Designing a minibinder against an Arthrobacter acetyltransferase

The target was an N-acetylglutamate synthase-like acetyltransferase of the GNAT family, from Arthrobacter; the sequence used may represent one domain of it. Its binding site was a set of strands bordered by helices and loops, with a mix of aromatic, aliphatic and charged side chains.

Target sequence: MTTIRESRPSDMPGLAALRAAWAAEQESALQGDPAFEAAFRDWMEANPRKFFVADHDGELVGMLNLMIFERMPKPGTETSCWVYLGNAYVLPDFRNGGIGGRLVEASIGFSQSIKAVRIVLSPSAESRDFYARLGFRSAGELNLLRL

Starting binder, 72 residues: GSESLYDQILEFAQKKKDEYSDDESVKEIAAIVVAMHEDGELDESQLKQLPPNNRKIAEAIIKEFFFDEFNS

Computed backbone of the complex, before any changes:
């Protein structure tokens, strides 16, 4: 059973493993880098983001994260923010079962709950149709979903 | 044109990557700066919300592509 949820501190090793798998898929990254998990932990501490994960029976099989940007306040309007969605990845064996869509849907729900005015992402060529089916539309080289 | 402004920004930022960050961070920051600019919110308050290393890349992009608009 696969559950979509926000990350926990205990997920750090699984997130590092997903990042390593992603790097290996894109390029011939060496397996068995014993320093990578510590480096990823340090990066997470320096780069706070909201992570969502796909948890398959205790193993993380997918992820993405959100950066949240507060907008400058204006008299007579509510404060607001906008969101950048990045680093979306699902392990190859778990693709085409809806996990990617569920991760993005959870991100949209969260973004709505914090009253974000838009979600922005930069799709790969391979993912353009996927995000279009979820309601994102082209904004030049970026994709945009107005909330 | 043959290349969008985003493509030009991304190419510029990727040439700077070894000074500031890795490839994935460069792609993100280019997209984020463009998003800020398109919404009319490319200013110091938005840039300060970036981590320091990412902010260095963003500042380089602004200097190259948006200097007059940012510093008037």
């Amino acid at each position: 059973m696969t559950t979509i949820r926000e990350s926990r501190p205990s997920d750090m090793p699984g997130l590092a493993a997903l990042r390593a798998a992603w790097a290996a898929e894109q390029e011939s990254a060496l397996q068995g880098d014993p320093a990578f998990e510590a480096a990823f932990r340090d990066w997470m501490e320096a780069n706070p983001r909201k992570f969502f994960v796909a948890d398959h029976d205790g193993e993380l099989v997918g992820m993405l994260n959100l950066m949240i940007f507060e907008r400058m306040p204006k008299p007579g309007t509510e404060t607001s923010c906008w969101v950048y969605l990045g680093n979306a990845y699902v392990l190859p064996d778990f693709r085409n079962g809806g996990i990617g869509g569920r991760l993005v849907e959870a991100s949209i729900g969260f973004s709505q709950s914090i009253k974000a005015v838009r979600i922005v992402l930069s799709p790969s060529a391979e993912s353009r149709d996927f995000y279009a089916r979820l309601g994102f539309r082209s904004a030049g080289e970026l994709n945009l979903l107005r909330l | 044109g043959s290349e969008s402004l985003y493509d030009q920004i991304l190419e510029f930022a990727q040439k700077k990557k070894d000074e500031y960050s890795d490839d994935e961070s460069v792609k993100e920051i280019a997209a984020i700066v463009v998003a800020m600019h398109e919404d009319g919110e490319l200013d110091e308050s938005q840039l300060k919300q970036l981590p320091p290393n990412n902010r260095k890349i963003a500042e380089a992009i602004i200097k190259e592509f948006f200097f007059d608009e940012f510093n008037s």

Nothing here was measured: all structures and effects on binding were predicted.

In the starting model, the binder's second helix lay across the target's M67, F69, W82, Y84 and V120. Around this patch, binder E28, D39 and E41 formed salt bridges with target R49, R118 and R71, respectively. Each step made substitutions in the best design so far, called the reference, and was compared with it.

Step 1. For binding to the target, I to Y at position 32 with A to S at position 35 was predicted to be very harmful. Both sat in the binder's second helix, where I32 had packed against target M67, F69 and Y84, and A35 against target W82 and V120. The variant could not be placed reliably. A bulky phenol or a polar serine may have fitted this greasy patch poorly, but their effects could not be separated. The starting design remained the reference.

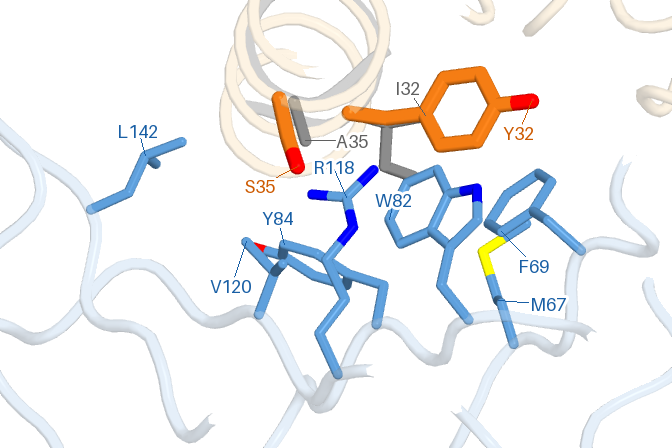
Binder I to Y at position 32 and A to S at position 35, overlaid on the reference pose near target F69, W82 and Y84, with old side chains gray, new ones orange and target residues blue. Each close-up shows one of several predicted models, with close polar atoms joined by dashes; the discussion ignores those that don't recur across predictions.

Step 2. The substitutions were E to D at position 28, I to L at position 32 and Q to D at position 46; the predicted hold on the target was much looser. No dependable pose emerged, and none was kept. Binder E28 had paired with target R49, while Q46, in the third helix, had hydrogen-bonded to target W82 and the E70 backbone. The shorter aspartates may have fallen short of these partners, and leucine branches differently from isoleucine, so even conservative substitutions could have spoiled the fit.

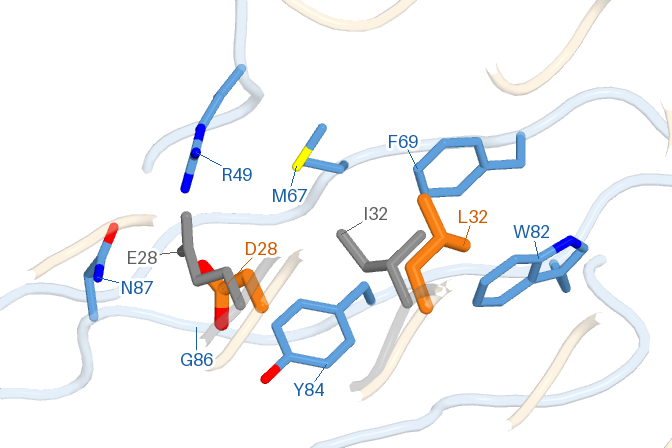
Binder E to D at position 28 and I to L at position 32, overlaid on the reference pose near target R49, M67, F69 and Y84.

Step 3. With D to E at position 7, N to Q at position 54 and E to K at position 64, predicted affinity roughly matched the reference. Binder E7 still placed a negative charge near target E141. In the fourth helix, Q54 only grazed target N47, R49 and M67, and position 64 had no lasting contact. Binder D22 and E24 gained polar contacts with target R19 and Q26, to no net benefit, and the reference stood.

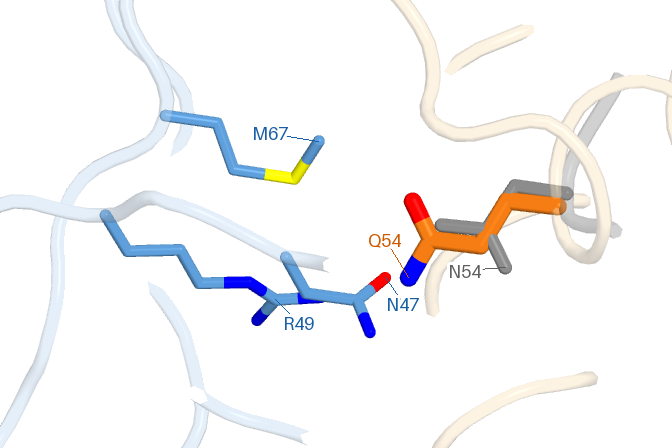
Binder N to Q at position 54, with target N47, R49 and M67.

Step 4. There was reason to expect that Y to L at position 6, E to W at position 28 and Q to Y at position 49 would make binding far weaker. The variant had no trustworthy pose and was dropped. Leucine could not reproduce the hydrogen bond from binder Y6 to target S122, and tryptophan could not form a salt bridge with target R49. Binder Q49 had packed against target F69 and hydrogen-bonded to the E70 backbone. Any of these disruptions might have been responsible.

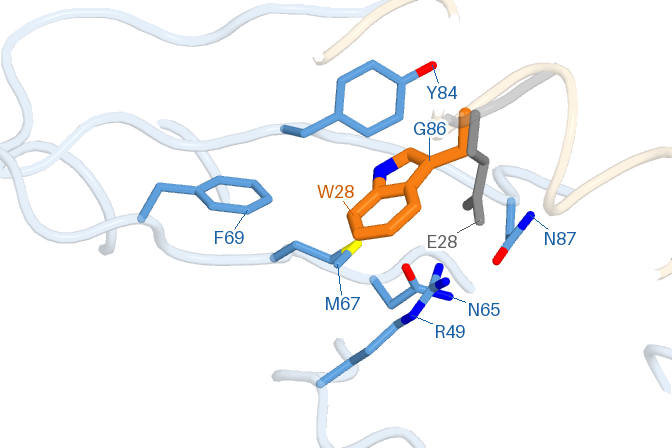
Binder E to W at position 28, overlaid on the reference pose near target R49, M67, Y84 and N87.

Step 5. When the binder carried K to R at position 27 and I to A at position 29, its predicted affinity rose. Neither second-helix residue had made lasting contact before. R27 now packed against target S122 and hydrogen-bonded to its backbone, a task suited to arginine's long reach and several donors. A29 stayed out of contact, though it may have helped the helix settle: binder I32 gained packing with target W82, and P51 with target M67. Both substitutions entered the reference.

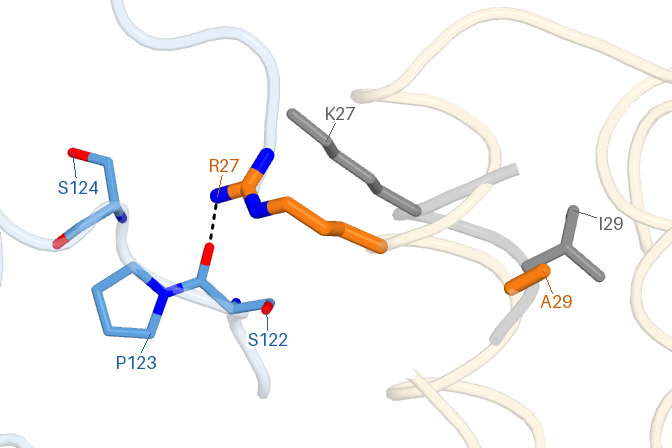
Binder K to R at position 27 and I to A at position 29, with target S122, P123 and S124.

Step 6. The computed verdict on E to Y at position 3, Q to F at position 46 and E to A at position 64 was reduced binding. Binder Y3, near the N terminus, gained packing against target R146, while position 64 remained off the interface. Q46 had only brushed target E70 in this reference, and F46 made no lasting contact. Losing its hydrogen-bonding amide may have mattered, but the contacts gave no clear explanation. The reference was retained.

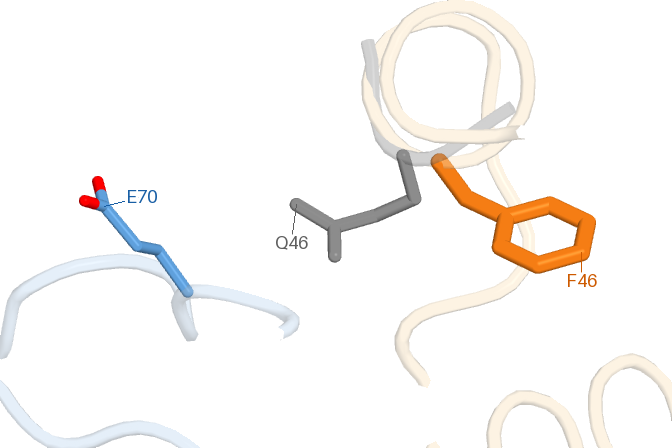
Binder Q to F at position 46, with target E70.

Step 7. For binding, S to N at position 2, S to L at position 25 and V to Y at position 34 were together predicted to be beneficial. In the binder's second helix, V34 had just skimmed target L142. The longer Y34 packed against target E141 and hydrogen-bonded to the G140 backbone, suggesting that a ring with a polar tip suited this loop. Binder N2 and L25 touched the target only lightly, and N53 gained a backbone hydrogen bond to target N47. All three substitutions were carried forward.

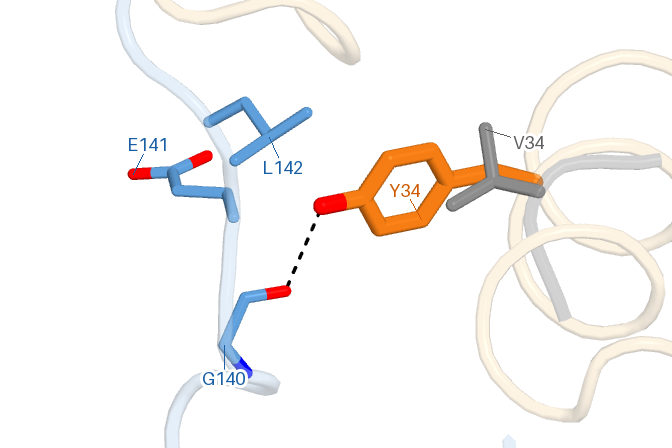
Binder V to Y at position 34, with target G140, E141 and L142.

Step 8. Next came S to D at position 4, E to R at position 24 and M to K at position 36; the modelled hold was much looser. With no reliable pose, the variant was set aside. Binder S4 had hydrogen-bonded to target E141, which an aspartate would tend to repel. Binder E24 had rested on target W22, and M36 on target F69 and W82, where lysine risked burying a charge. Each was a plausible cause.

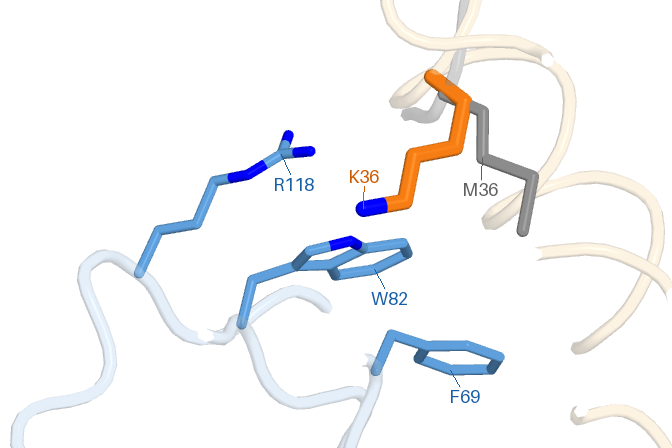
Binder M to K at position 36, overlaid on the reference pose near target F69, W82 and R118.

Step 9. With Q to L at position 8 and N to T at position 53, predicted affinity decreased. In the binder's first helix, position 8 lost its faint contact with target L144 and R146. T53, in the fourth helix, kept the asparagine's contacts with target N47 and added a hydrogen bond, but binder E28 lost its packing on target M67. The extra hydrogen bond did not guarantee a better design, and the reference was unchanged.

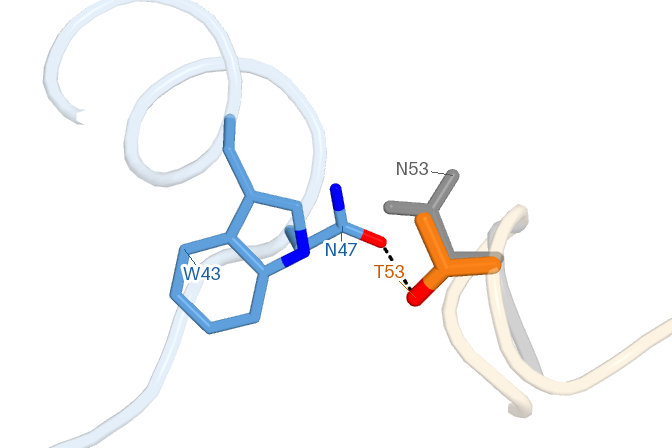
Binder N to T at position 53, with target W43 and N47.

Step 10. There was reason to expect that L to M at position 50 with N to A at position 53 would make binding stronger. Binder M50, in a loop, packed against target F69 as leucine had. A53 kept the backbone hydrogen bond to target N47 and now packed against target W43, while binder L25 also reached W43 and P52 met N47. A small nonpolar side chain may have let this region sit closer to the tryptophan. The pair joined the reference.

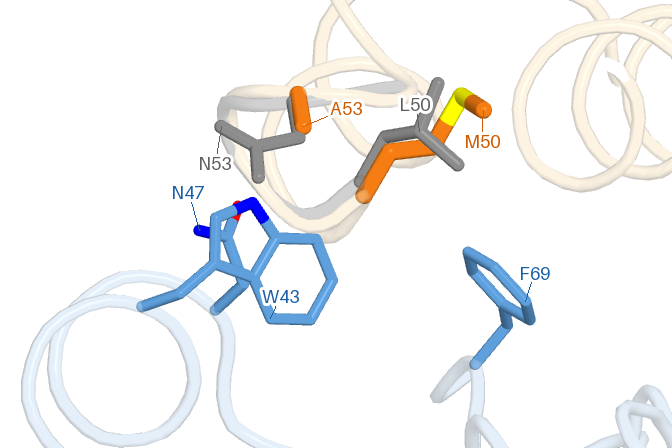
Binder L to M at position 50 and N to A at position 53, with target W43, N47 and F69.

Step 11. When the binder carried F to W at position 12, S to A at position 21 and L to V at position 47, its computed affinity rose. These positions, in the first helix, a loop and the third helix, made no lasting target contact before or after. Binder E38 gained packing against target L142. An adjustment within the binder's own fold was possible, but the contacts did not establish the cause. This variant became the reference.

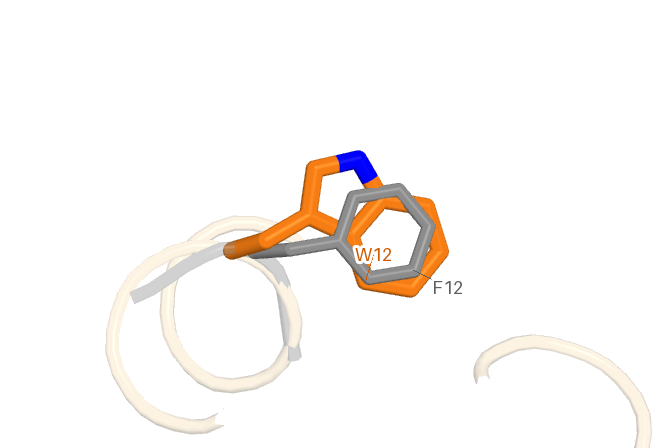
Binder F to W at position 12, with no target residue close enough to be drawn.

Step 12. The predicted verdict on E to K at both positions 3 and 64 was essentially unchanged binding. Neither binder position engaged the target steadily with either charge, which probably explained the tolerance. Binder E38 lost its contact with target L142 at no evident cost. The substitutions were not adopted.

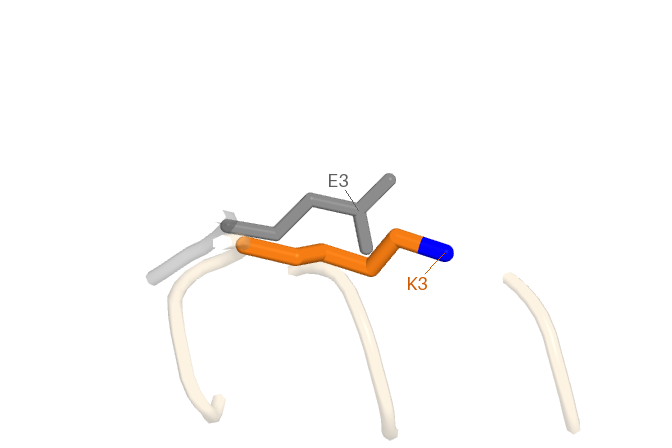
Binder E to K at position 3, with no target residue close enough to be drawn.

Step 13. For binding, Y to R at position 6 with L to A at position 25 was predicted to be harmful. Binder R6 packed against target G140 but lacked the tyrosine's hydrogen bond to target S122. A25 appeared too short to reach target W43, and binder A53 lost that contact too. The salt bridge from binder D22 to target R19 also disappeared. Either substitution could have contributed, and the reference kept Y6 and L25.

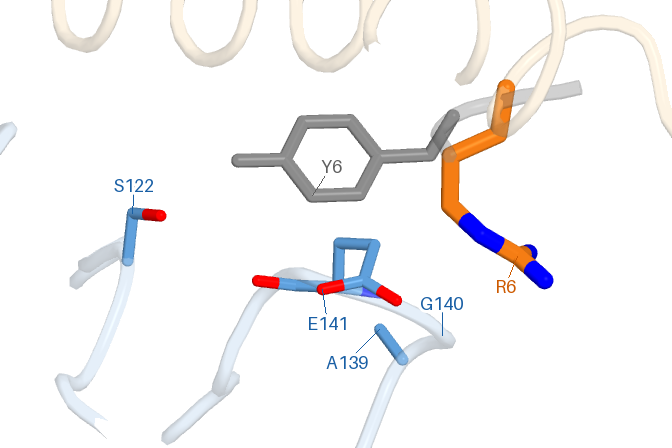
Binder Y to R at position 6, with target S122, G140 and E141.

Step 14. The substitutions were A to T at position 35 and I to V at position 62; the predicted hold was much looser. Binder T35 still touched target W82, but lost the packing on target V120 and the backbone hydrogen bond to target R118. Neighboring M36 came away from W82, and new contacts from binder E41 to target R71 and M72 did not compensate. Position 62 lay off the interface. Together with step 1, this suggested that position 35 had little room for anything larger or more polar than alanine. Neither substitution was kept.

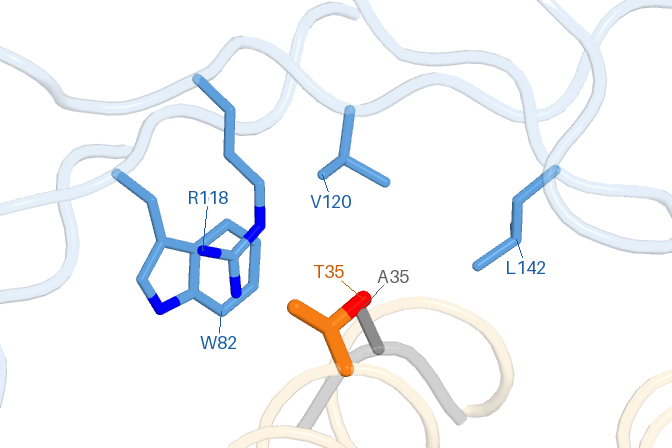
Binder A to T at position 35, with target W82, R118, V120 and L142.

Step 15. With A to D at position 53 and N to Q at position 54, computed affinity fell sharply. Binder D53 hydrogen-bonded to target W43 where alanine had packed, and Q54 lost the hydrogen bond that N54 had made to target R49. Binder L25, R27 and I32 also lost packing contacts. Because Q54 had been tolerated in step 3, the charge beside W43 was the likelier cause, although the reference had changed since then. The variant was discarded.

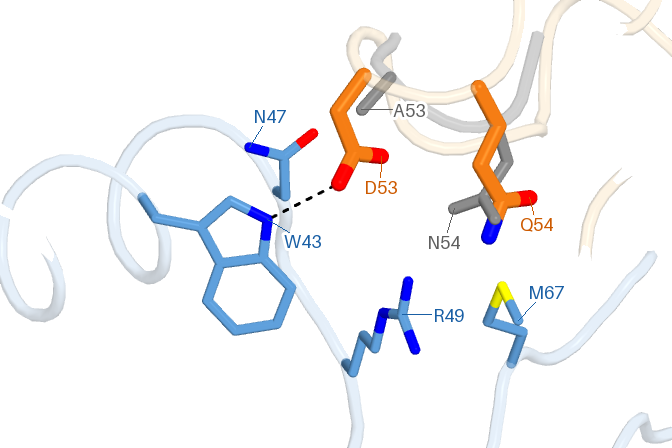
Binder A to D at position 53 and N to Q at position 54, with target W43, N47, R49 and M67.

Step 16. There was reason to expect that Y to S at position 34 with E to W at position 41 would make binding weaker. Binder S34 no longer reached the target G140 and L142 backbone, to which tyrosine had hydrogen-bonded. W41, in a binder loop, packed against target R71, M72 and K74 but gave up the salt bridge with R71. The added packing apparently did not repay the lost polar contacts, and the reference stood.

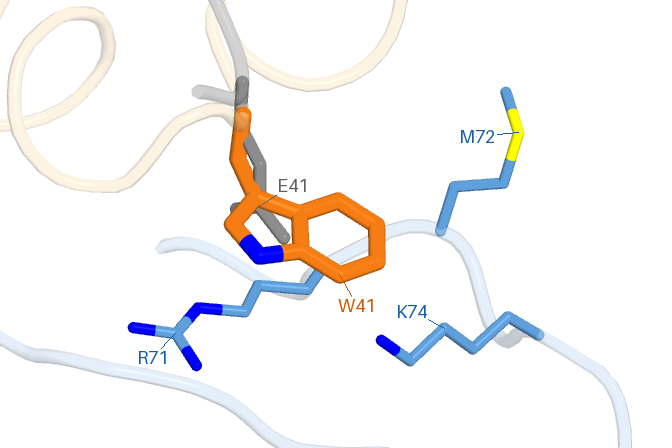
Binder E to W at position 41, with target R71, M72 and K74.

The best design overall was that of step 11, which also carried the substitutions from steps 5, 7 and 10. It was predicted to bind far better than the starting design, with a confidently modelled interface.

Final binder: GNESLYDQILEWAQKKKDEYADDELVREAAAIVYAMHEDGELDESQVKQMPPANRKIAEAIIKEFFFDEFNS

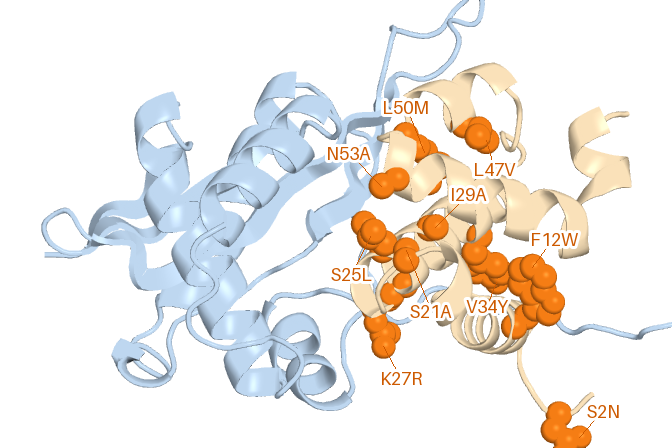
The final complex, with the target pale blue, the binder pale orange and side chains that differ from the start as orange spheres.

Because substitutions always came in groups, the preferences at single positions remained inferences. The predictions favored a nonpolar core on the binder's second helix: I32 and M36 against target F69 and W82, and a small A35 against target W82 and V120. Binder M50 extended the packing on F69, while L25 and a small, uncharged A53 covered target W43.

Around that core, the predictions favored polar groups with sufficient reach: binder Y6 and R27 at target S122, Y34 at the target G140 and L142 backbone, and Q46 and Q49 at the target E70 backbone. Acidic binder residues at positions 22, 28, 39 and 41 met target R19, R49, R118 and R71, respectively. The models argued against adding bulk or polarity to the core, placing charge at binder positions 36 or 53, shortening the side chains that reached polar partners, and trading salt bridges for aromatic packing.